# Reading the interface between a minibinder and an N-acetyltransferase

The target is an N-acetyltransferase from Bifidobacteriaceae, or possibly one domain of it.

Target sequence: MPEQVEAATQEQLDQQSRELPDLIVIPSIKGEMVHLRPSVIEDLERMDAIGAYIGASGITGKDRVAERGAVHAWVRRSVAWSQGETPTESGVGDPESRRTIAWSIITEADHDGDGEIDAANSDNVIGMIFLIDIDGWARSARIQVVLGKDYRGRGYSRDIMPRVMTYGLAPEPAGLGMHRIWVAVPEQNTRSVSVYQSLGFVPSGRSRDALWNASQNRYQDLIVMDTLVDEFDPIRSLDAFGMHVIEDNPGVKEALSAREHSIAIRLNEKNASKHDAEGTDVNDAAAAAQSVQKASSDGAGDVAEAVRKDAEGAEPARQSEHDDRKSVTGDADAENSWPYTAGERKTSKEAWWRTLGRGRKRDTEGK

Starting minibinder: SEAKKIVRAQIEATEKEARPVEDALNDAEERGHQAEYNGGSDEEIAAIDAELERLLAIQRALQQRLLALYAILRQLSQ

The predicted pose of the binder on its target:
Amino acid sequence: MPEQVEAATQEQLDQQSRELPDLIVIPSIKGEMVHLRPSVIEDLERMDAIGAYIGASGITGKDRVAERGAVHAWVRRSVAWSQGETPTESGVGDPESRRTIAWSIITEADHDGDGEIDAANSDNVIGMIFLIDIDGWARSARIQVVLGKDYRGRGYSRDIMPRVMTYGLAPEPAGLGMHRIWVAVPEQNTRSVSVYQSLGFVPSGRSRDALWNASQNRYQDLIVMDTLVDEFDPIRSLDAFGMHVIEDNPGVKEALSAREHSIAIRLNEKNASKHDAEGTDVNDAAAAAQSVQKASSDGAGDVAEAVRKDAEGAEPARQSEHDDRKSVTGDADAENSWPYTAGERKTSKEAWWRTLGRGRKRDTEGK
Amino acid sequence: SEAKKIVRAQIEATEKEARPVEDALNDAEERGHQAEYNGGSDEEIAAIDAELERLLAIQRALQQRLLALYAILRQLSQ
Repeated sequence: MPEQVEAATQEQLDQQSRELPDLIVIPSIKGEMVHLRPSVIEDLERMDAIGAYIGASGITGKDRVAERGAVHAWVRRSVAWSQGETPTESGVGDPESRRTIAWSIITEADHDGDGEIDAANSDNVIGMIFLIDIDGWARSARIQVVLGKDYRGRGYSRDIMPRVMTYGLAPEPAGLGMHRIWVAVPEQNTRSVSVYQSLGFVPSGRSRDALWNASQNRYQDLIVMDTLVDEFDPIRSLDAFGMHVIEDNPGVKEALSAREHSIAIRLNEKNASKHDAEGTDVNDAAAAAQSVQKASSDGAGDVAEAVRKDAEGAEPARQSEHDDRKSVTGDADAENSWPYTAGERKTSKEAWWRTLGRGRKRDTEGK
Repeated sequence: SEAKKIVRAQIEATEKEARPVEDALNDAEERGHQAEYNGGSDEEIAAIDAELERLLAIQRALQQRLLALYAILRQLSQ
């Protein structure tokens, strides 16, 4: 065969790496308050019993029957994928070819007082968390949490979402290999948007009139929020709520190793610039700036350039990268923590509706 | 046993205490959104901001209490 066959082999391997596997092994995920196991069909009856669909119009915006239908479809797709089967029905609004992973959320607290918790038992299920609309080509997935009515507002989503995101964004085989994880939130659900911002999601768009809300007889916008694999911080996303990484969870060791490696590269570049300045014995600020610029250029073709590609437009101002942040030693980490802000959102002045532009002006309801 | 039962009861009580705080946060967030959309006064917005700050502090304290109780429960399970 011609040598072009070997040259095309790398392109064929790259395309194959974007295909989702025909069968997935869904890992369990530990939390500090709860843990996650793959959902089974039997868990769906429990979701009814805990009122999971009461007041949960944020999925379809229709009614509890439609919300229930969506969750049922997601669990069936997850079970089918874990068995190597193609989903047999289209979910609500989902392309049939897209995959889903469903976890059931298991409380460690024994609310019935019997003293033991059987993790395989549906009786301890308090909700579910999903990766849905999984697109192997785009490496994109949507994340969704559904909690029983009485289990909302207790901090469980803060214990599980960062850990599922860590798995989703971690490279195969330890994780799912996603590039992007996103949510779409009805604009009236302002509290959820604020919580997602604390988890590191960035409001990235407004889909005008994207959801018909039948209970309010009106359209509403969906706020699109996402995080990218190179933006997500598995430590900071938990630390925002005083929670800690669990190292044995899937994808965590890879995420921590990548974070540690990135820090080591930055320290090596800093030390090399320091050695160049001392070795030249030239008291010249331009030489120091050139050393920083050269170390950046040497790293620019490497890892540092890849990390900074999203900020490439600002990089011609190399002197603007100087250490004005060092004068506030306590705040340097906070500024370098985008998209993570220091602490929780503290005022309505920091609310997403002030930073993401407003939806279409609505007429006063007179009808 | 008995120690675990006591800790689990405290977890449940704390979770019940947290629910109205989350409801109040939802209400305050919605009022902030409506005030911005409808052109509310600076005084109204400042009052909502102050309310949010107080509620978030309460939520943080309850969160930390819950995490401490779950840590004790794990220790008792060793």

Every structure and every effect described here comes from computational prediction, not from measurement.

## The helix ends near the binder's turn

Would the H33E candidate outcompete the starting design for the target?

No, it is predicted to lose. His33, late in the binder's first helix, rests against the target's Thr190, Trp352 and Trp353. With glutamate there, the binder cannot be placed reliably, so there are no new contacts to compare. A histidine ring offers tryptophans a flat surface, and a carboxylate that prefers water is probably a poor substitute. The starting design remains the current lead.

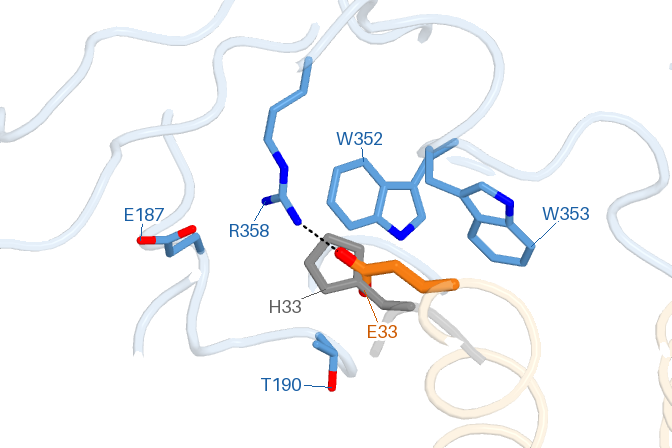
H33E, with the old side chain in gray, the new one in orange, and target residues including Thr190, Trp352 and Trp353 in blue. These views use one predicted model apiece and draw its polar contacts as dashes; a bond that most other predictions lack is treated as absent in the text.

Does I45L improve complementarity at the interface with the target?

No, predicted binding is about the same. Ile45, early in the binder's second helix, only grazes the target's Ser348 and Arg354. Leucine settles against Arg354, and the binder's Tyr37 gains a hydrogen bond to the backbone of target Lys361. These added contacts bring no evident advantage, and the mutation is not kept.

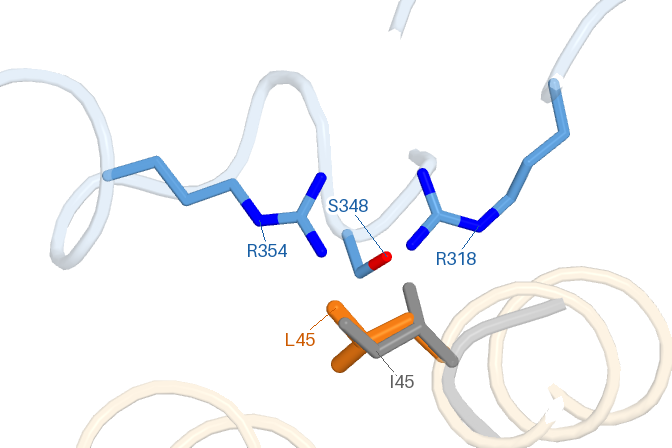
I45L beside target Arg318, Ser348 and Arg354, with the old binder laid onto the new pose.

## Along the first helix

Is E12M favourable or unfavourable for binding?

Favourable, by a large predicted margin. The binder's Glu12 has no steady partner, whereas methionine packs against the target's His111. The pose shifts too. Binder Ala18 comes to rest on target Arg154, and binder Asn26 forms a hydrogen bond with target Arg191. The binder's Glu15 trades its packing and salt bridge with Arg154 for a backbone hydrogen bond, and its Glu22 leaves target Gly153.

His111 follows the target's acidic Glu108 and Asp110, so a flexible, nonpolar side chain plausibly suits this loop better than another negative charge. The E12M candidate becomes the current lead.

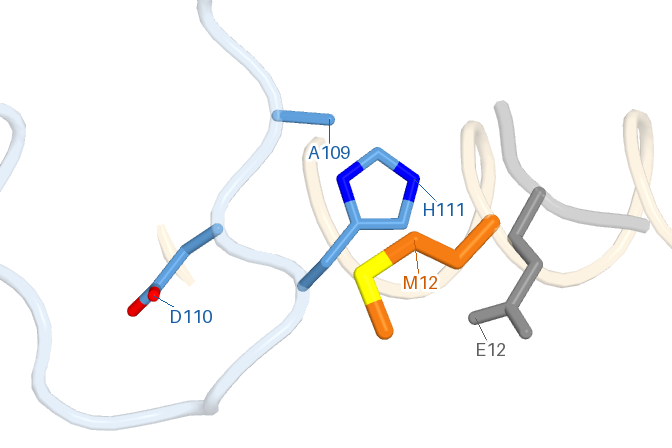
E12M beside target Ala109, Asp110 and His111.

Would the G32K candidate outcompete the current lead?

No, it is expected to lose by a wide margin. The binder's Gly32 makes no consistent contact, and lysine merely brushes the target's Arg345 and Lys346 in a shifted pose. Bringing a long, positive side chain toward two positive residues probably adds repulsion with little packing in return. Glycine stays.

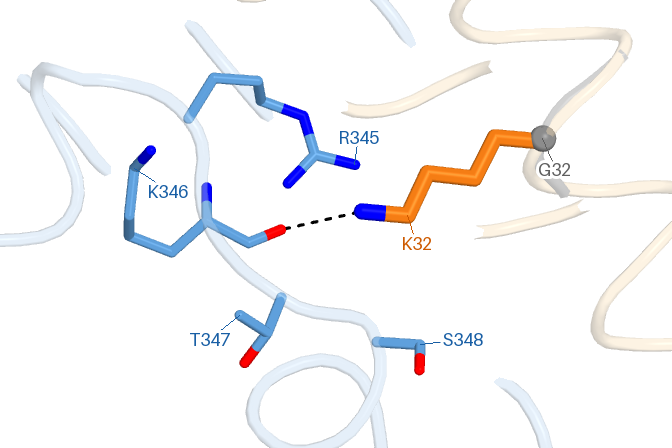
G32K near target Arg345, Lys346, Thr347 and Ser348, with the old binder superimposed on the new pose.

Does E30Q give a better fit to the target?

No, modelled binding becomes far worse. In the current lead, binder Glu30 forms a hydrogen bond with the target's Gln216. Glutamine bonds instead to the backbone of target Gln188, and the pose shifts. The binder's Glu15 and Glu22 gain salt bridges, but the Glu15 backbone bond, Ala18 packing and Asn26 hydrogen bond that arrived with E12M all disappear.

An amide can donate hydrogen bonds where a carboxylate only accepts them, which may be why a side chain of similar size favours another partner. The lead keeps Glu30.

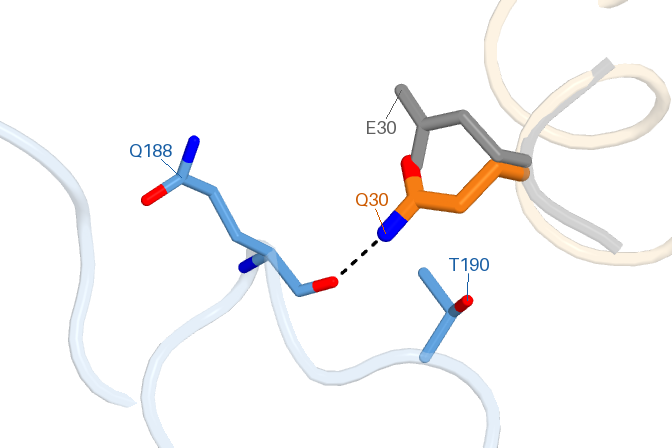
E30Q near target Gln188 and Thr190, with the old binder laid onto the new pose.

## The target-facing surface of both helices

Is Q59N favourable or unfavourable for binding?

Strongly unfavourable, according to the prediction. Gln59, in the binder's second helix, lies against the target's Gly153 and forms a hydrogen bond with its backbone. The asparagine candidate yields no trustworthy bound arrangement. Asparagine carries the same amide on a side chain one carbon shorter, which suggests that reach matters here. Gln59 is retained.

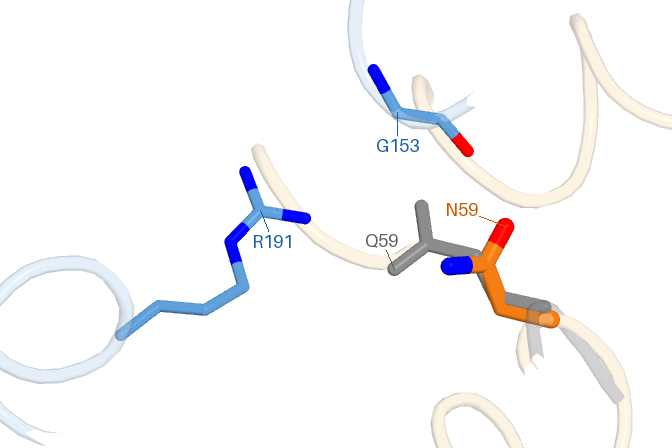
Q59N near target Gly153 and Arg191, with the candidate laid onto the earlier design's pose.

Would the Y37R candidate beat the current lead to the target?

No, it is predicted to fall far behind. Tyr37, at the end of the binder's first helix, leans on the target's Arg218. Arginine ends up near the like charge of target Arg206, in a shifted pose. The binder's Asn26 and His33 gain packing, but its Glu15 and Ala18 lose contacts with target Arg154, and its Arg19 loses a salt bridge to target Asp150. Repulsion in this particular pose may contribute, as may the distant losses. The mutation is dropped.

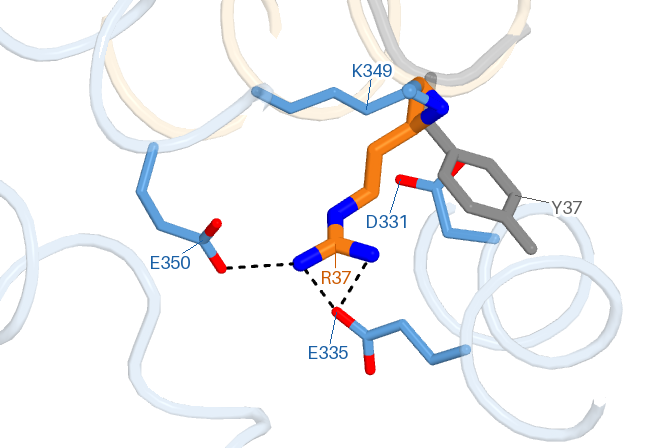
Y37R with target Asp331, Glu335, Lys349 and Glu350, the old binder overlaid on the new pose.

Does M12H improve complementarity with the target?

No, computed binding worsens sharply. The binder's Met12 packs against target His111, while histidine finds no lasting contact. As the pose shifts, binder Glu15 and Glu22 gain salt bridges, but the Glu15 backbone bond, Ala18 packing and Arg19 salt bridge are lost. Both histidine and glutamate fare far worse than methionine, so removing the negative charge seems insufficient: flexible, nonpolar packing is probably what counts. Met12 stays.

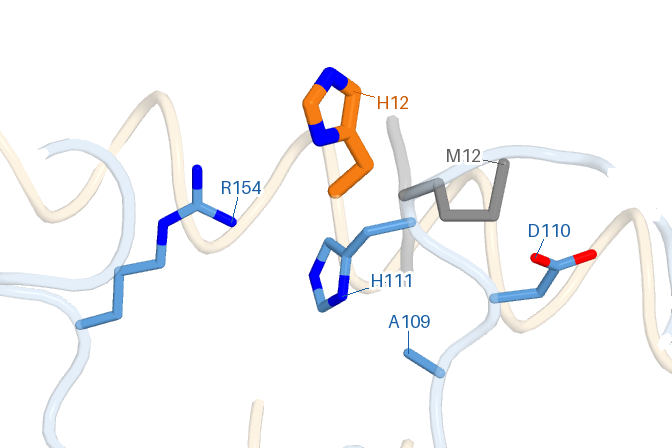
M12H beside target Ala109, Asp110, His111 and Arg154.

Does I45Q help or hinder binding?

Neither; it looks neutral in the prediction. In the current lead, binder Ile45 has no steady contact, and glutamine only skims the target's Arg358, although the pose shifts. Together with I45L, this suggests a peripheral position that tolerates both polar and nonpolar side chains. The lead is unchanged.

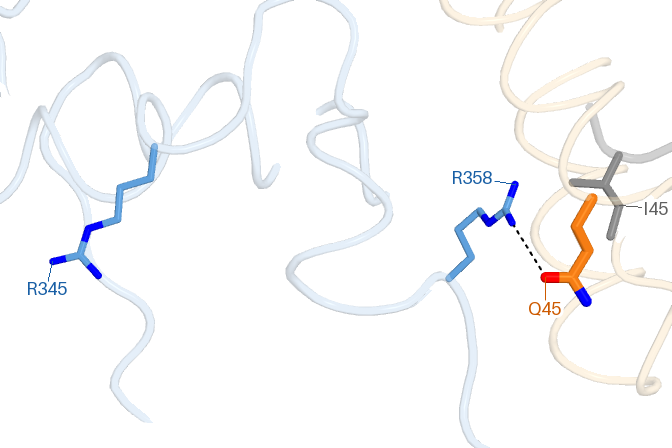
I45Q near target Arg345 and Arg358.

Would the Y70N candidate outcompete the current lead?

No, it is expected to bind less well. Tyr70, late in the binder's second helix, nestles against the target's Met33, Glu108 and Tyr156 and forms hydrogen bonds with Thr107 and Tyr156. Asparagine retains only the Met33 contact. The pose shifts, binder Leu73 parts from target Glu108, and binder Glu29 loses its bond to the backbone of target Arg191. A small amide apparently cannot span a site that uses both a broad ring and a polar tip. Tyr70 is kept.

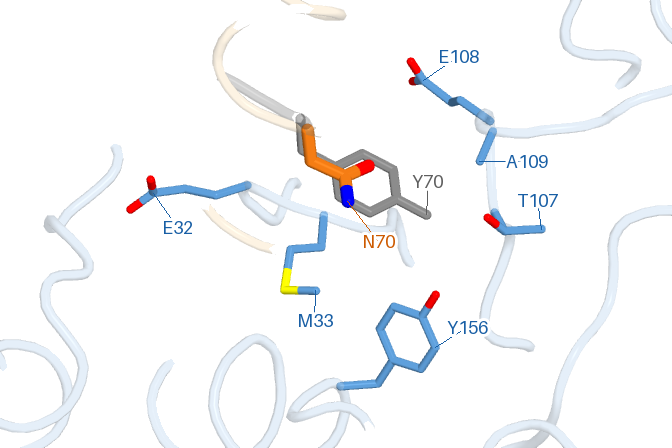
Y70N among target Glu32, Met33, Thr107, Glu108, Ala109 and Tyr156.

## Around the target's arginines

Does E22M make the interface more complementary?

No, predicted binding is much poorer. Glu22, midway along the binder's first helix, forms a salt bridge with the target's Arg191. Methionine lies against target Gly153 instead, and the binder adopts a different pose. The side chain that suits position 12 cannot supply the charge pairing that likely helps orient the binder here. Glu22 stays.

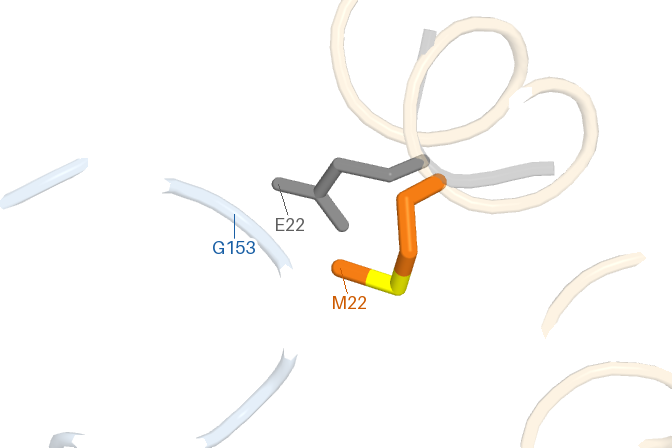
E22M beside target Gly153, with the old binder laid onto the new pose.

Is E22I favourable or unfavourable for binding?

Unfavourable, with a large predicted loss. Isoleucine also exchanges the Arg191 salt bridge for contact with target Gly153. In the shifted pose, the binder's Glu15 and Tyr37 gain packing, but its Glu30 loses the hydrogen bond to target Gln216 and its Gln59 no longer rests on Gly153. Two differently shaped hydrophobic residues fare badly, pointing to the missing carboxylate as the likely cause. The lead again keeps Glu22.

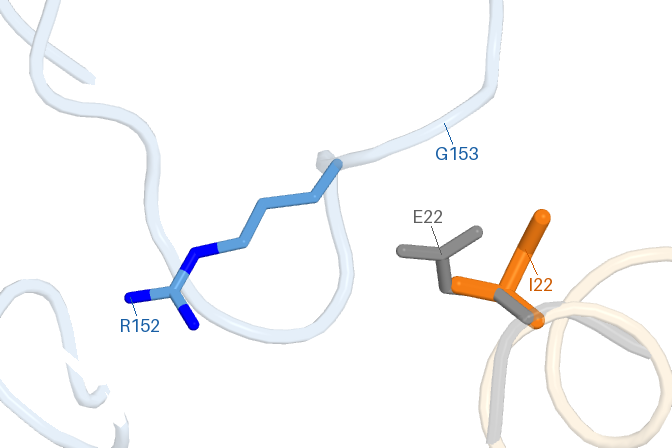
E22I beside target Arg152 and Gly153, with the old binder superimposed on the new pose.

Would the R60E candidate outcompete the current lead?

Yes, it is predicted to bind better. Arg60, in the binder's second helix, sits close to another positive residue, the target's Arg158. Glutamate forms a salt bridge with that same arginine. The pose shifts and binder Glu29 loses its hydrogen bond to the backbone of target Arg191, but turning repulsion into attraction plausibly outweighs that cost. This candidate, carrying E12M/R60E, becomes the current lead.

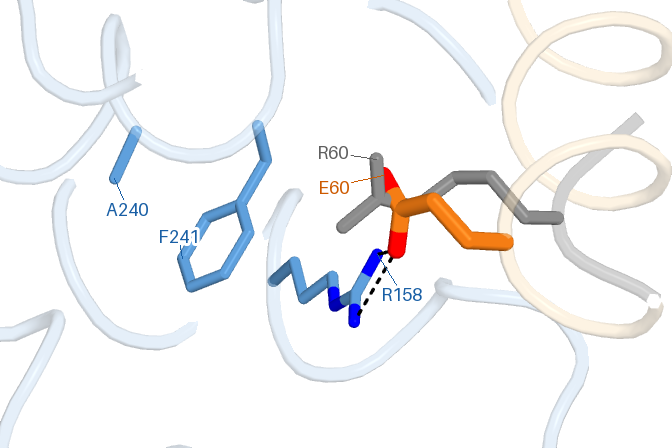
R60E near target Arg158, Ala240 and Phe241.

Does Y37R improve complementarity when added to E12M/R60E?

No, modelled binding is essentially unchanged. Binder Tyr37 rests on target Arg218, whereas arginine makes only glancing contact with Gln216 and Arg218. The pose shifts, and binder Arg8 loses a hydrogen bond to the backbone of target Glu108. The contacts do not fully explain why this mutation is tolerated with Glu60 and costly without it, but its effect evidently depends on the background. It is not carried forward.

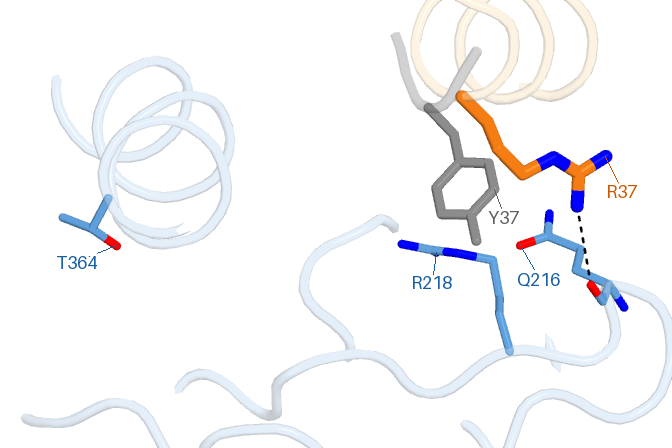
Y37R near target Gln216, Arg218 and Thr364.

## The interface as a whole

The best design overall is E12M/R60E, which has a confidently modelled interface and is predicted to bind far better than the start.

Its sequence: SEAKKIVRAQIMATEKEARPVEDALNDAEERGHQAEYNGGSDEEIAAIDAELERLLAIQEALQQRLLALYAILRQLSQ

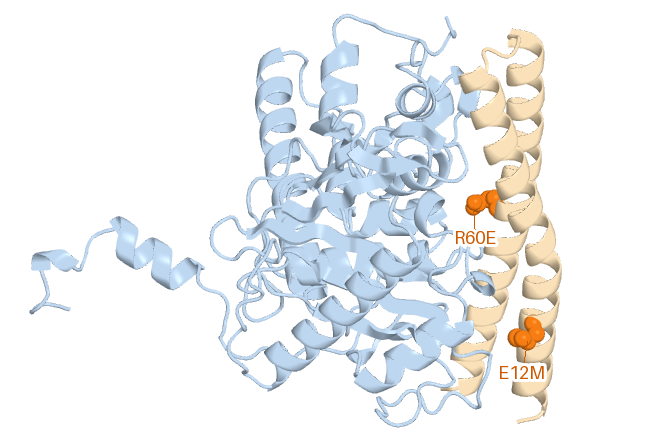
The whole complex, with the target in pale blue, the binder in pale orange and the E12M/R60E side chains as orange spheres.

The predictions favour acidic binder residues opposite the target's arginines, notably Glu22 facing Arg191 and Glu60 facing Arg158. Binder Glu29, Glu36 and Asp49 also form modelled salt bridges, though no candidate tests them. By the target loop spanning Thr107 to His111, the preference is for flexible, nonpolar methionine at binder position 12 and a broad, hydrogen-bonding tyrosine at 70. Elsewhere the binder does best with a carboxylate at 30, histidine at 33 and the full reach of glutamine at 59.

Position 45 appears tolerant, while tyrosine is the safer choice at 37. The predictions argue against glutamate or histidine at 12, hydrophobic residues at 22, and positive charges at 32 or 60, where they approach basic target residues. They also urge caution with seemingly mild mutations that shorten a hydrogen-bonding side chain or neutralise its charge.